# Editing a nanobody against Beauveria extracellular metalloproteinase 3

Target sequence, possibly a single domain of the protein: MVTQAPSTFKRTQTPFPPLTPTERAICKSYGGWTNFMASMGLKPWDQEDADEGKAIIASFAHDKEEEDKAKQNK

Starting nanobody (VHH): QVQLVESGGGSVQAGGSLRLSCAASGRTDSISVVAWFRQAPGKERENVAVINVKKGGTYYAESVKGRFTISRDNAKNTVYLQMNSLKPEDTAVYYCAARSRRSGGYYYGPGFAYWGQGTQVTVSS

Modelled complex:
Amino acid sequence: MVTQAPSTFKRTQTPFPPLTPTERAICKSYGGWTNFMASMGLKPWDQEDADEGKAIIASFAHDKEEEDKAKQNK
Amino acid sequence: QVQLVESGGGSVQAGGSLRLSCAASGRTDSISVVAWFRQAPGKERENVAVINVKKGGTYYAESVKGRFTISRDNAKNTVYLQMNSLKPEDTAVYYCAARSRRSGGYYYGPGFAYWGQGTQVTVSS
Repeated sequence: MVTQAPSTFKRTQTPFPPLTPTERAICKSYGGWTNFMASMGLKPWDQEDADEGKAIIASFAHDKEEEDKAKQNK
Repeated sequence: QVQLVESGGGSVQAGGSLRLSCAASGRTDSISVVAWFRQAPGKERENVAVINVKKGGTYYAESVKGRFTISRDNAKNTVYLQMNSLKPEDTAVYYCAARSRRSGGYYYGPGFAYWGQGTQVTVSS
């Protein structure tokens, strides 16, 4: 009788930069982090380029977060 | 401070072409990214194309890939959106927006700080 439970299986953790939930959703809409970085002429392994890529995504996320904040106003 | 002005919108038959312009004035050397957005009636605003004006890289939404081209003319401080093979579903108000860097290439300030007034594109079948 086999009683093995798969309760300890975990999906992999991703090593890309820490993104807020809003930033992650927007990044996904642009084809994911690596695709976005390549499209912008930025190298994912270069720290200055990763910082710029994060700043670009954050610009998109800021507009979305301000819109969501306005909707939550009483 | 930066001001953006769109032009080039209009009406065209399906299959036709238009070129939108986004002319920037003011402290344009601080601009790092220019994006085109569009919004059709009753729909959410969507990003159409992005250009990194410092690095030259571009990005396109899947719905416009192969048909639209974003480019820039540094001498005129103008970003263009060449729209070919237009379809009725491309009908929308098109906006350009810019984000800026401050000193040292480091980003300061929230979001896309500068927006144009919008230009209407209408594609009839």

The site was mostly helical. Target Tyr30, Met40, Leu42, Ile56 and Phe60 offered nonpolar surface, while Asp49, Glu52 and Asp63 supplied negative charge. The starting binder covered it with its three complementarity-determining regions (CDRs) and part of its framework.

All structures and binding effects were computed, and none was measured. Each candidate was compared with the parent, the best design up to that point. Numbering runs sequentially along each chain and follows no antibody scheme.

## 1. K55R, Y59F and G109P

In CDR2, binder Lys55 lay against target Leu42 and formed a salt bridge with Asp49. Binder Tyr59 touched target Tyr30 and Ser39 and hydrogen-bonded to the Tyr30 backbone. Gly109, in CDR3, had no lasting contact.

Owing to these edits, the predicted complex strengthened, and the candidate became the parent. Arg55 kept the salt bridge and now met target Gly41, hydrogen-bonding to its backbone. Phe59 retained both neighbours without the hydrogen bond, and Pro109 stayed off the target. Arginine's extra donors or proline's stiffness may have helped, but neither was isolated.

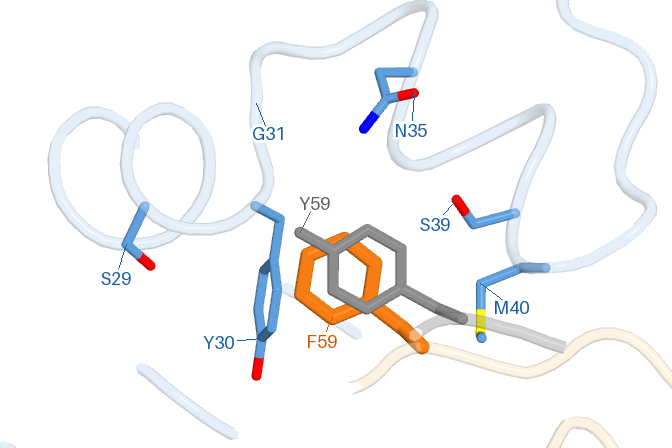
Y59F near target Tyr30 and Ser39, with the old side chain gray, the new one orange and target residues blue. Only one of the repeated predictions is pictured each time, with dashes for its possible hydrogen bonds; the text goes by what most predictions agree on, which may be fewer bonds.

## 2. F59Y, Y108R and F112I

Binder Phe59 rested against target Tyr30 and Ser39. In CDR3, Tyr108 touched target Ala55, and Phe112 covered Ser59 and Phe60.

On this prediction, the edits would make binding weaker, so the parent stayed. Tyr59 did not recover its hydrogen bond, and Arg108 found no partner. Ile112 kept target Phe60 and gained a backbone hydrogen bond to Asp63. However, binder Ala35 and Asn47 left Phe60, and Arg55 lost its bond to Gly41. The cost may have been spread across the interface.

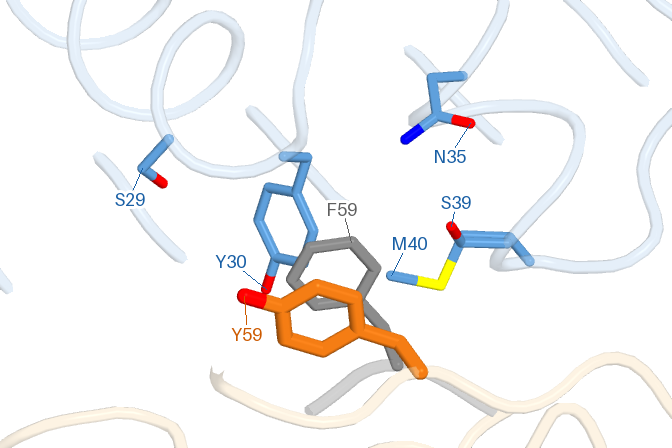
F59Y beside target Tyr30, Ser39 and Met40.

## 3. R101M and G111K

Both positions were in CDR3. Arg101 grazed target Glu52, and the backbone of Gly111 hydrogen-bonded to target Ser59.

Taken as a whole, the variant might well bind far less tightly than the parent, and it was dropped. The prediction yielded no reliable arrangement of the complex. Methionine removed a positive charge near an acid, while lysine added bulk where the backbone approached the target. Either could have been responsible.

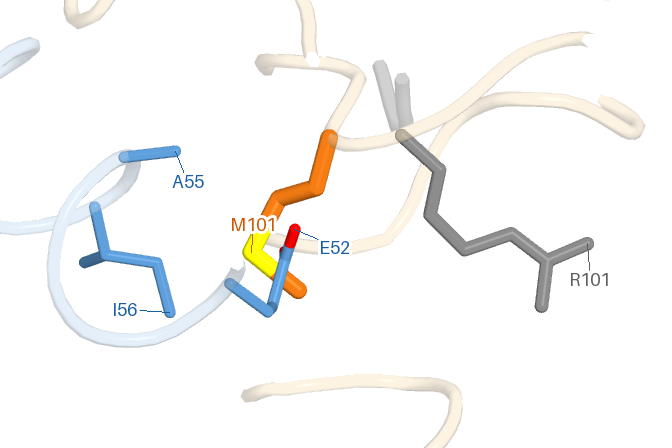
R101M near target Glu52, Ala55 and Ile56, with the variant overlaid on the parent's pose.

## 4. V33I and F112Y

Val33, in CDR1, sat against target Ile56. Binder Phe112 lay over target Ser59 and Phe60.

Judged against the parent, the pair conferred greatly diminished predicted binding and was discarded. The binder could not be placed with confidence. Each edit added just one small group, a methyl or a hydroxyl, suggesting that at least one of these nonpolar contacts had little room to spare.

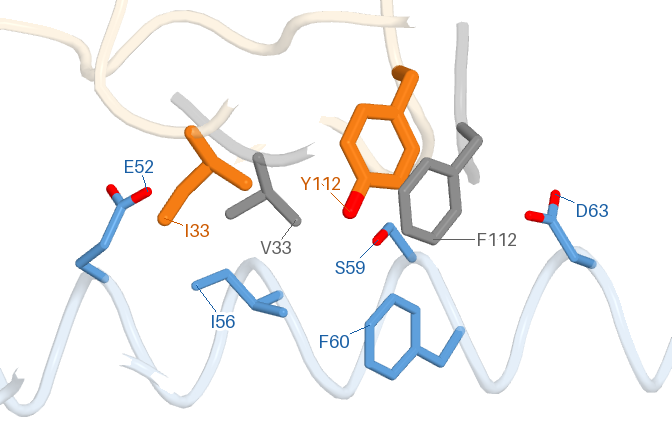
V33I and F112Y near target Ile56, Ser59 and Phe60.

## 5. T58Q

Thr58, in CDR2, formed a backbone-to-backbone hydrogen bond with target Ser39.

The T58Q variant was expected to show stronger binding than the parent, and replaced it. Gln58 made the same bond and nothing new, so the contacts did not explain the gain. Removing threonine's branch next to the backbone may have let this segment settle more comfortably.

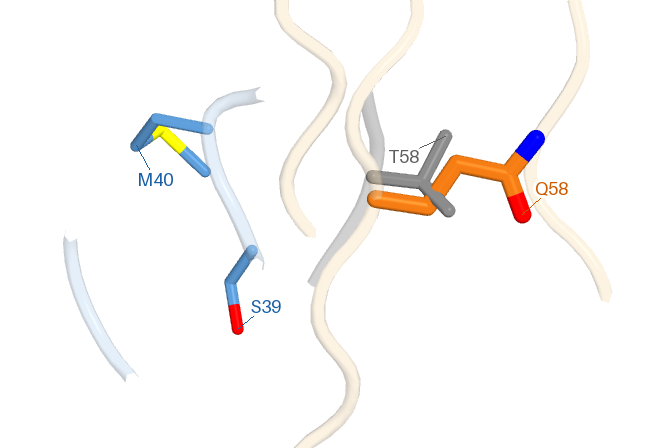
T58Q beside target Ser39 and Met40.

## 6. N52D and F112L

Asn52, in CDR2, leaned on target Met40 and hydrogen-bonded to its backbone. Binder Phe112 touched target Ser59 and Phe60, with a backbone hydrogen bond to Asp63.

Owing to this pair, the modelled complex weakened sharply, and the parent was kept. No trustworthy pose emerged. Aspartate has asparagine's shape but lacks its side-chain donor, and it brought negative charge toward an acidic target. That was a plausible cause, although this candidate could not separate it from the leucine.

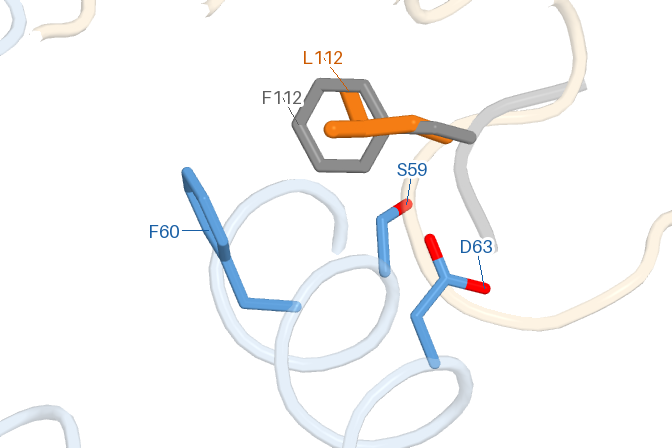
F112L near target Ser59, Phe60 and Asp63, with the variant overlaid on the parent's pose.

## 7. R102D

Arg102, in CDR3, had no persistent contact with the target.

On this prediction, R102D would make binding weaker, and it was not kept. Asp102 was equally out of reach, so direct contacts offered no explanation. The charge reversal may have reduced long-range attraction to the acidic site or altered the loop's shape.

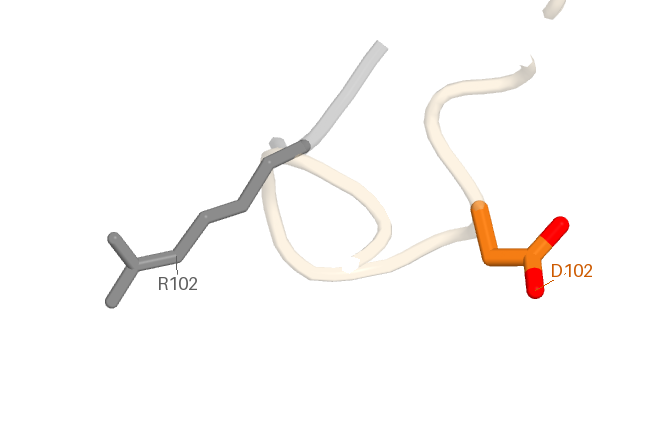
R102D, with the parent overlaid on the new pose and no target residue close enough to draw.

## 8. N52Y

Binder Asn52 touched target Met40 and hydrogen-bonded to its backbone.

Taken alone, N52Y might well leave the binder holding the target far less tightly, so the parent stood. No dependable binding geometry was found. This single edit showed how sensitive the position was. Tyrosine probably could neither fit the space nor reproduce the short amide's hydrogen bond.

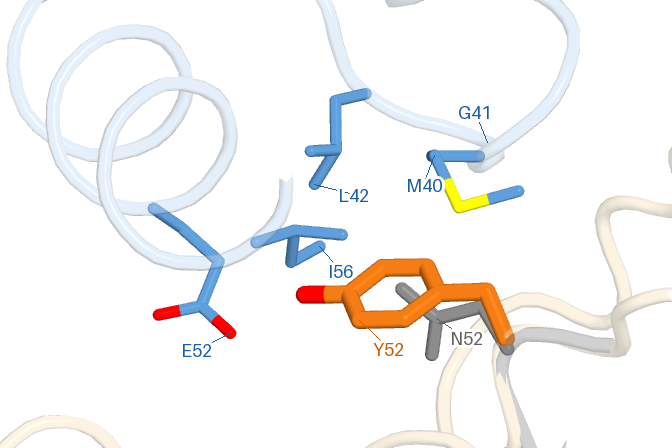
N52Y near target Met40, Gly41 and Leu42, with the variant overlaid on the parent's pose.

## 9. Y108V and F112L

Binder Tyr108 only brushed target Ala55. Phe112 covered target Ser59 and Phe60, and its backbone bonded to Asp63.

Judged against the parent, these edits conferred improved predicted binding, and both were carried forward. Leu112 kept Phe60 and the Asp63 bond, while Val108 made no regular contact. Binder Ala35 and Asn47 came away from target Phe60, and binder Phe59 from Ser39, so the gain did not come from added contacts. Smaller side chains may have seated CDR3 better. Leucine's presence here also pointed to N52D as the likelier problem in candidate 6.

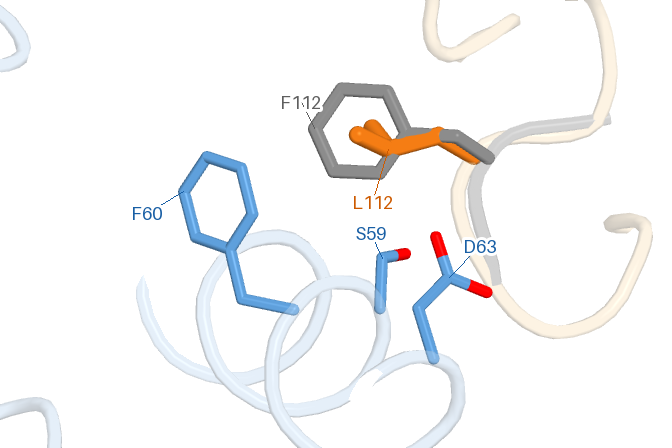
F112L beside target Ser59, Phe60 and Asp63.

## 10. N52L and R99K

Binder Asn52 held the backbone of target Met40. Arg99, in CDR3, formed a salt bridge with target Glu52, lay along Ala55 and Ile56, and hydrogen-bonded to Ser59.

The variant was expected to show much weaker binding than the parent and was set aside. Leu52 touched target Met40 and Leu42 but lost the hydrogen bond. Lys99 kept Ala55 and Ser59 while losing Glu52 and Ile56, and binder Arg101 also left Glu52. Extra nonpolar contact apparently did not replace the polar links, and retaining the charge at 99 did not preserve the salt bridge.

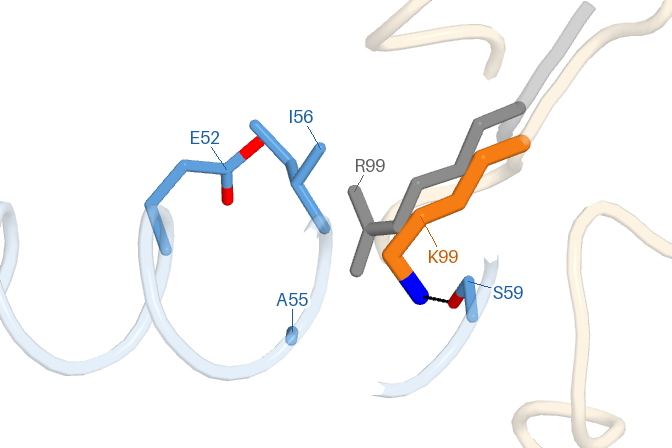
R99K near target Glu52, Ala55, Ile56 and Ser59.

## 11. G57M and G111L

Gly57, in CDR2, skimmed target Ser39, Met40 and Gly41. Gly111, in CDR3, lightly met target Ser59, His62 and Asp63.

Owing to the two edits, the predicted complex weakened greatly, and neither was kept. The binder's placement was uncertain. Glycine allows close approach and unusual backbone angles, so a large side chain at either position may have clashed or distorted its loop.

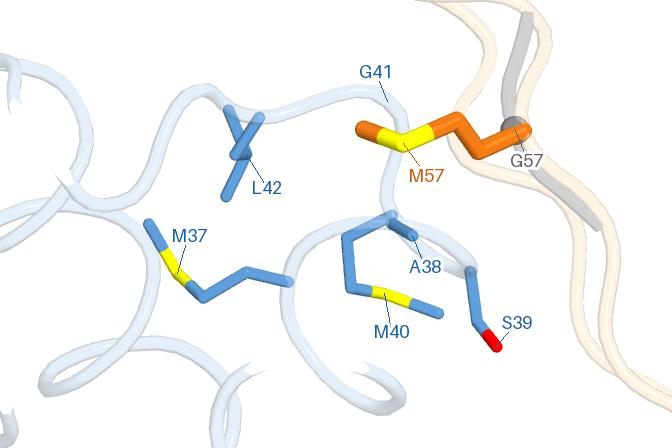
G57M near target Ser39, Met40 and Gly41, with the variant overlaid on the parent's pose.

## 12. N52Y, R99H and G111W

Binder Asn52 bonded to target Met40, Arg99 spanned target Glu52 to Ser59, and Gly111 sat near Ser59, His62 and Asp63.

On this prediction, the edits would make binding far weaker, and the parent remained. No credible pose was obtained. N52Y had done as much alone, so little could be learned about the shorter, mostly neutral histidine or the bulky tryptophan.

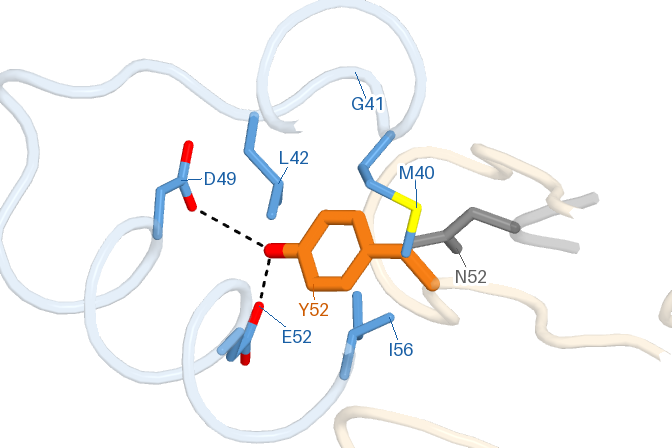
N52Y among target Met40, Leu42, Asp49, Glu52 and Ile56.

## 13. G105D

Gly105, in CDR3, made no sustained contact with the target.

Taken alone, the G105D variant might well bind about as tightly as the parent, which was retained. Asp105 also stayed clear of the target, although binder Phe37 lost touch with target Phe60. Compared with R102D, this suggested that the effect of an added acid depended on where it sat and what it replaced.

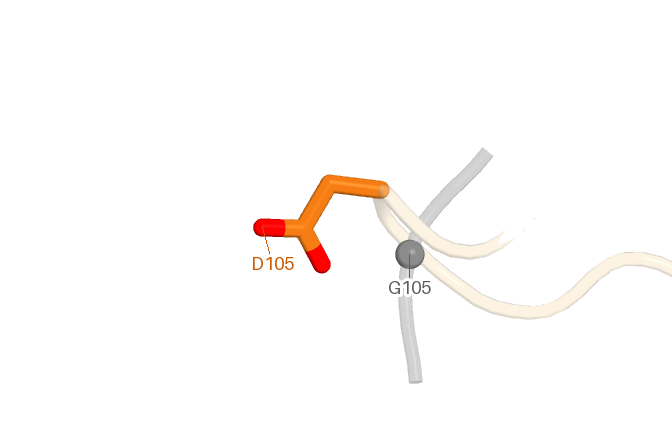
G105D, with no target residue close enough to draw.

## 14. R55T and G57L

Binder Arg55 lay against target Gly41 and Leu42, bonded to the Gly41 backbone and paired with Asp49. Nearby Gly57 skimmed target Ser39 through Gly41.

Judged against the parent, the pair conferred much poorer predicted binding and was dropped. The complex had no well-defined pose. Threonine is too short and uncharged to stand in for arginine, and leucine may have crowded the target's loop. Their effects could not be separated.

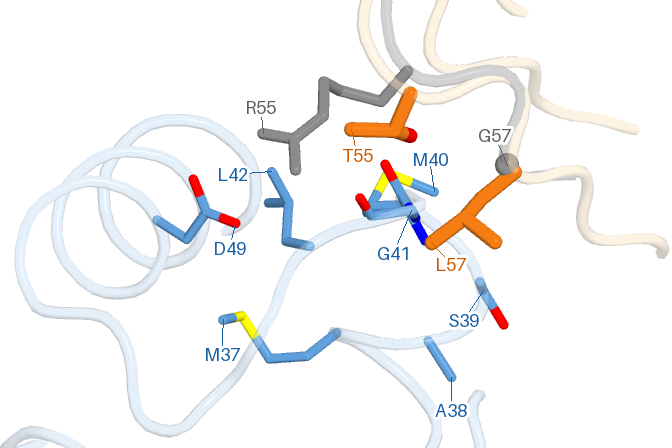
R55T and G57L near target Ser39 through Leu42 and Asp49, with the variant overlaid on the parent's pose.

## 15. R55K and L112F

Both edits restored starting residues. Binder Arg55 engaged target Gly41, Leu42 and Asp49, while Leu112 touched Phe60 and made a backbone bond to Asp63.

The variant was expected to show far weaker binding than the parent, and was not adopted. Lys55 kept the salt bridge and packing but lost the Gly41 hydrogen bond. Phe112 regained target Ser59, and binder Ser32, Ala35 and Asn47 picked up target Glu52, Phe60 and Tyr30, respectively. The lost bond or the larger ring may have mattered, but the contacts did not account for so large a drop.

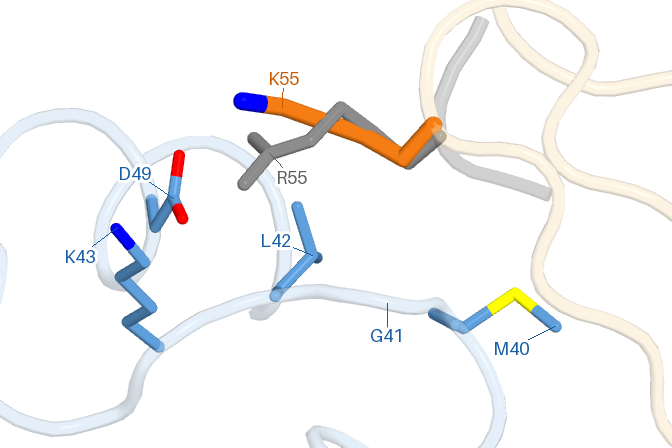
R55K near target Gly41, Leu42 and Asp49.

## 16. R99Y

Binder Arg99 paired with target Glu52, ran past Ala55 and Ile56, and hydrogen-bonded to Ser59.

Owing to R99Y, the modelled complex weakened, and the parent stayed. Tyr99 gave up the salt bridge and instead met target Ser59, Phe60 and Asp63, hydrogen-bonding to the last. Binder Val33 gained contact with Phe60, but Phe37, Val50 and Leu112 all lost it. The ring seemed to displace the existing packing while abandoning Glu52.

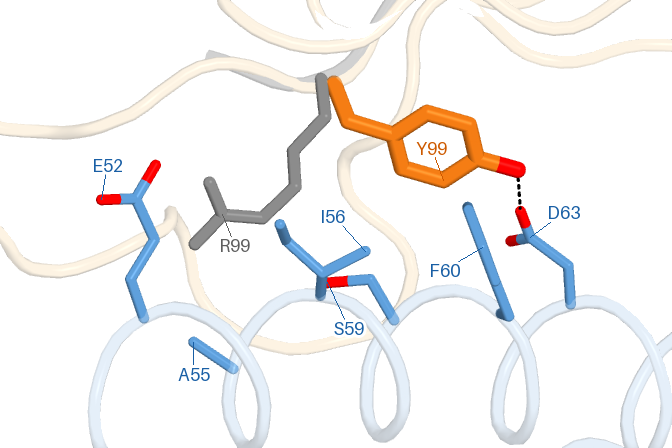
R99Y near target Glu52, Ser59, Phe60 and Asp63.

## The best design

Candidate 9 was the best overall, carrying K55R, T58Q, Y59F, Y108V, G109P and F112L. It was predicted to bind far better than the start, with a confidently modelled interface.

Final sequence: QVQLVESGGGSVQAGGSLRLSCAASGRTDSISVVAWFRQAPGKERENVAVINVKRGGQFYAESVKGRFTISRDNAKNTVYLQMNSLKPEDTAVYYCAARSRRSGGYYVPPGLAYWGQGTQVTVSS

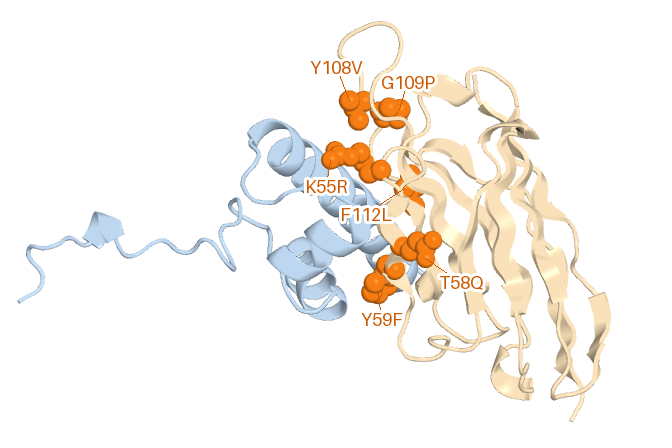
The whole final complex, with the target pale blue, the binder pale orange and side chains that differ from the start as orange spheres.

## What the predictions favor

The predictions favored nonpolar cover for target Phe60 from binder Phe37, Val50 and Leu112, with Val33 against Ile56 and Phe59 against Tyr30. Around that core, they favored arginine at binder 55 for target Asp49 and Gly41, and at 99 for Glu52, supported by Arg101. Along target Ser39 through Gly41, backbone hydrogen bonds came from binder Asn52, Arg55 and Gln58. Asparagine was preferred at 52, and glutamine improved on threonine at 58 for reasons that remained unclear.

The changes to avoid were replacing binder Asn52, putting tyrosine at 99 and reversing the charge at 102. Large side chains at Gly57 or Gly111, and lysine in place of Arg55 or Arg99, also appeared only in poorer candidates, though always alongside other edits. Overall, this target appeared to want compact nonpolar side chains, well-placed arginines and room for the backbones to approach.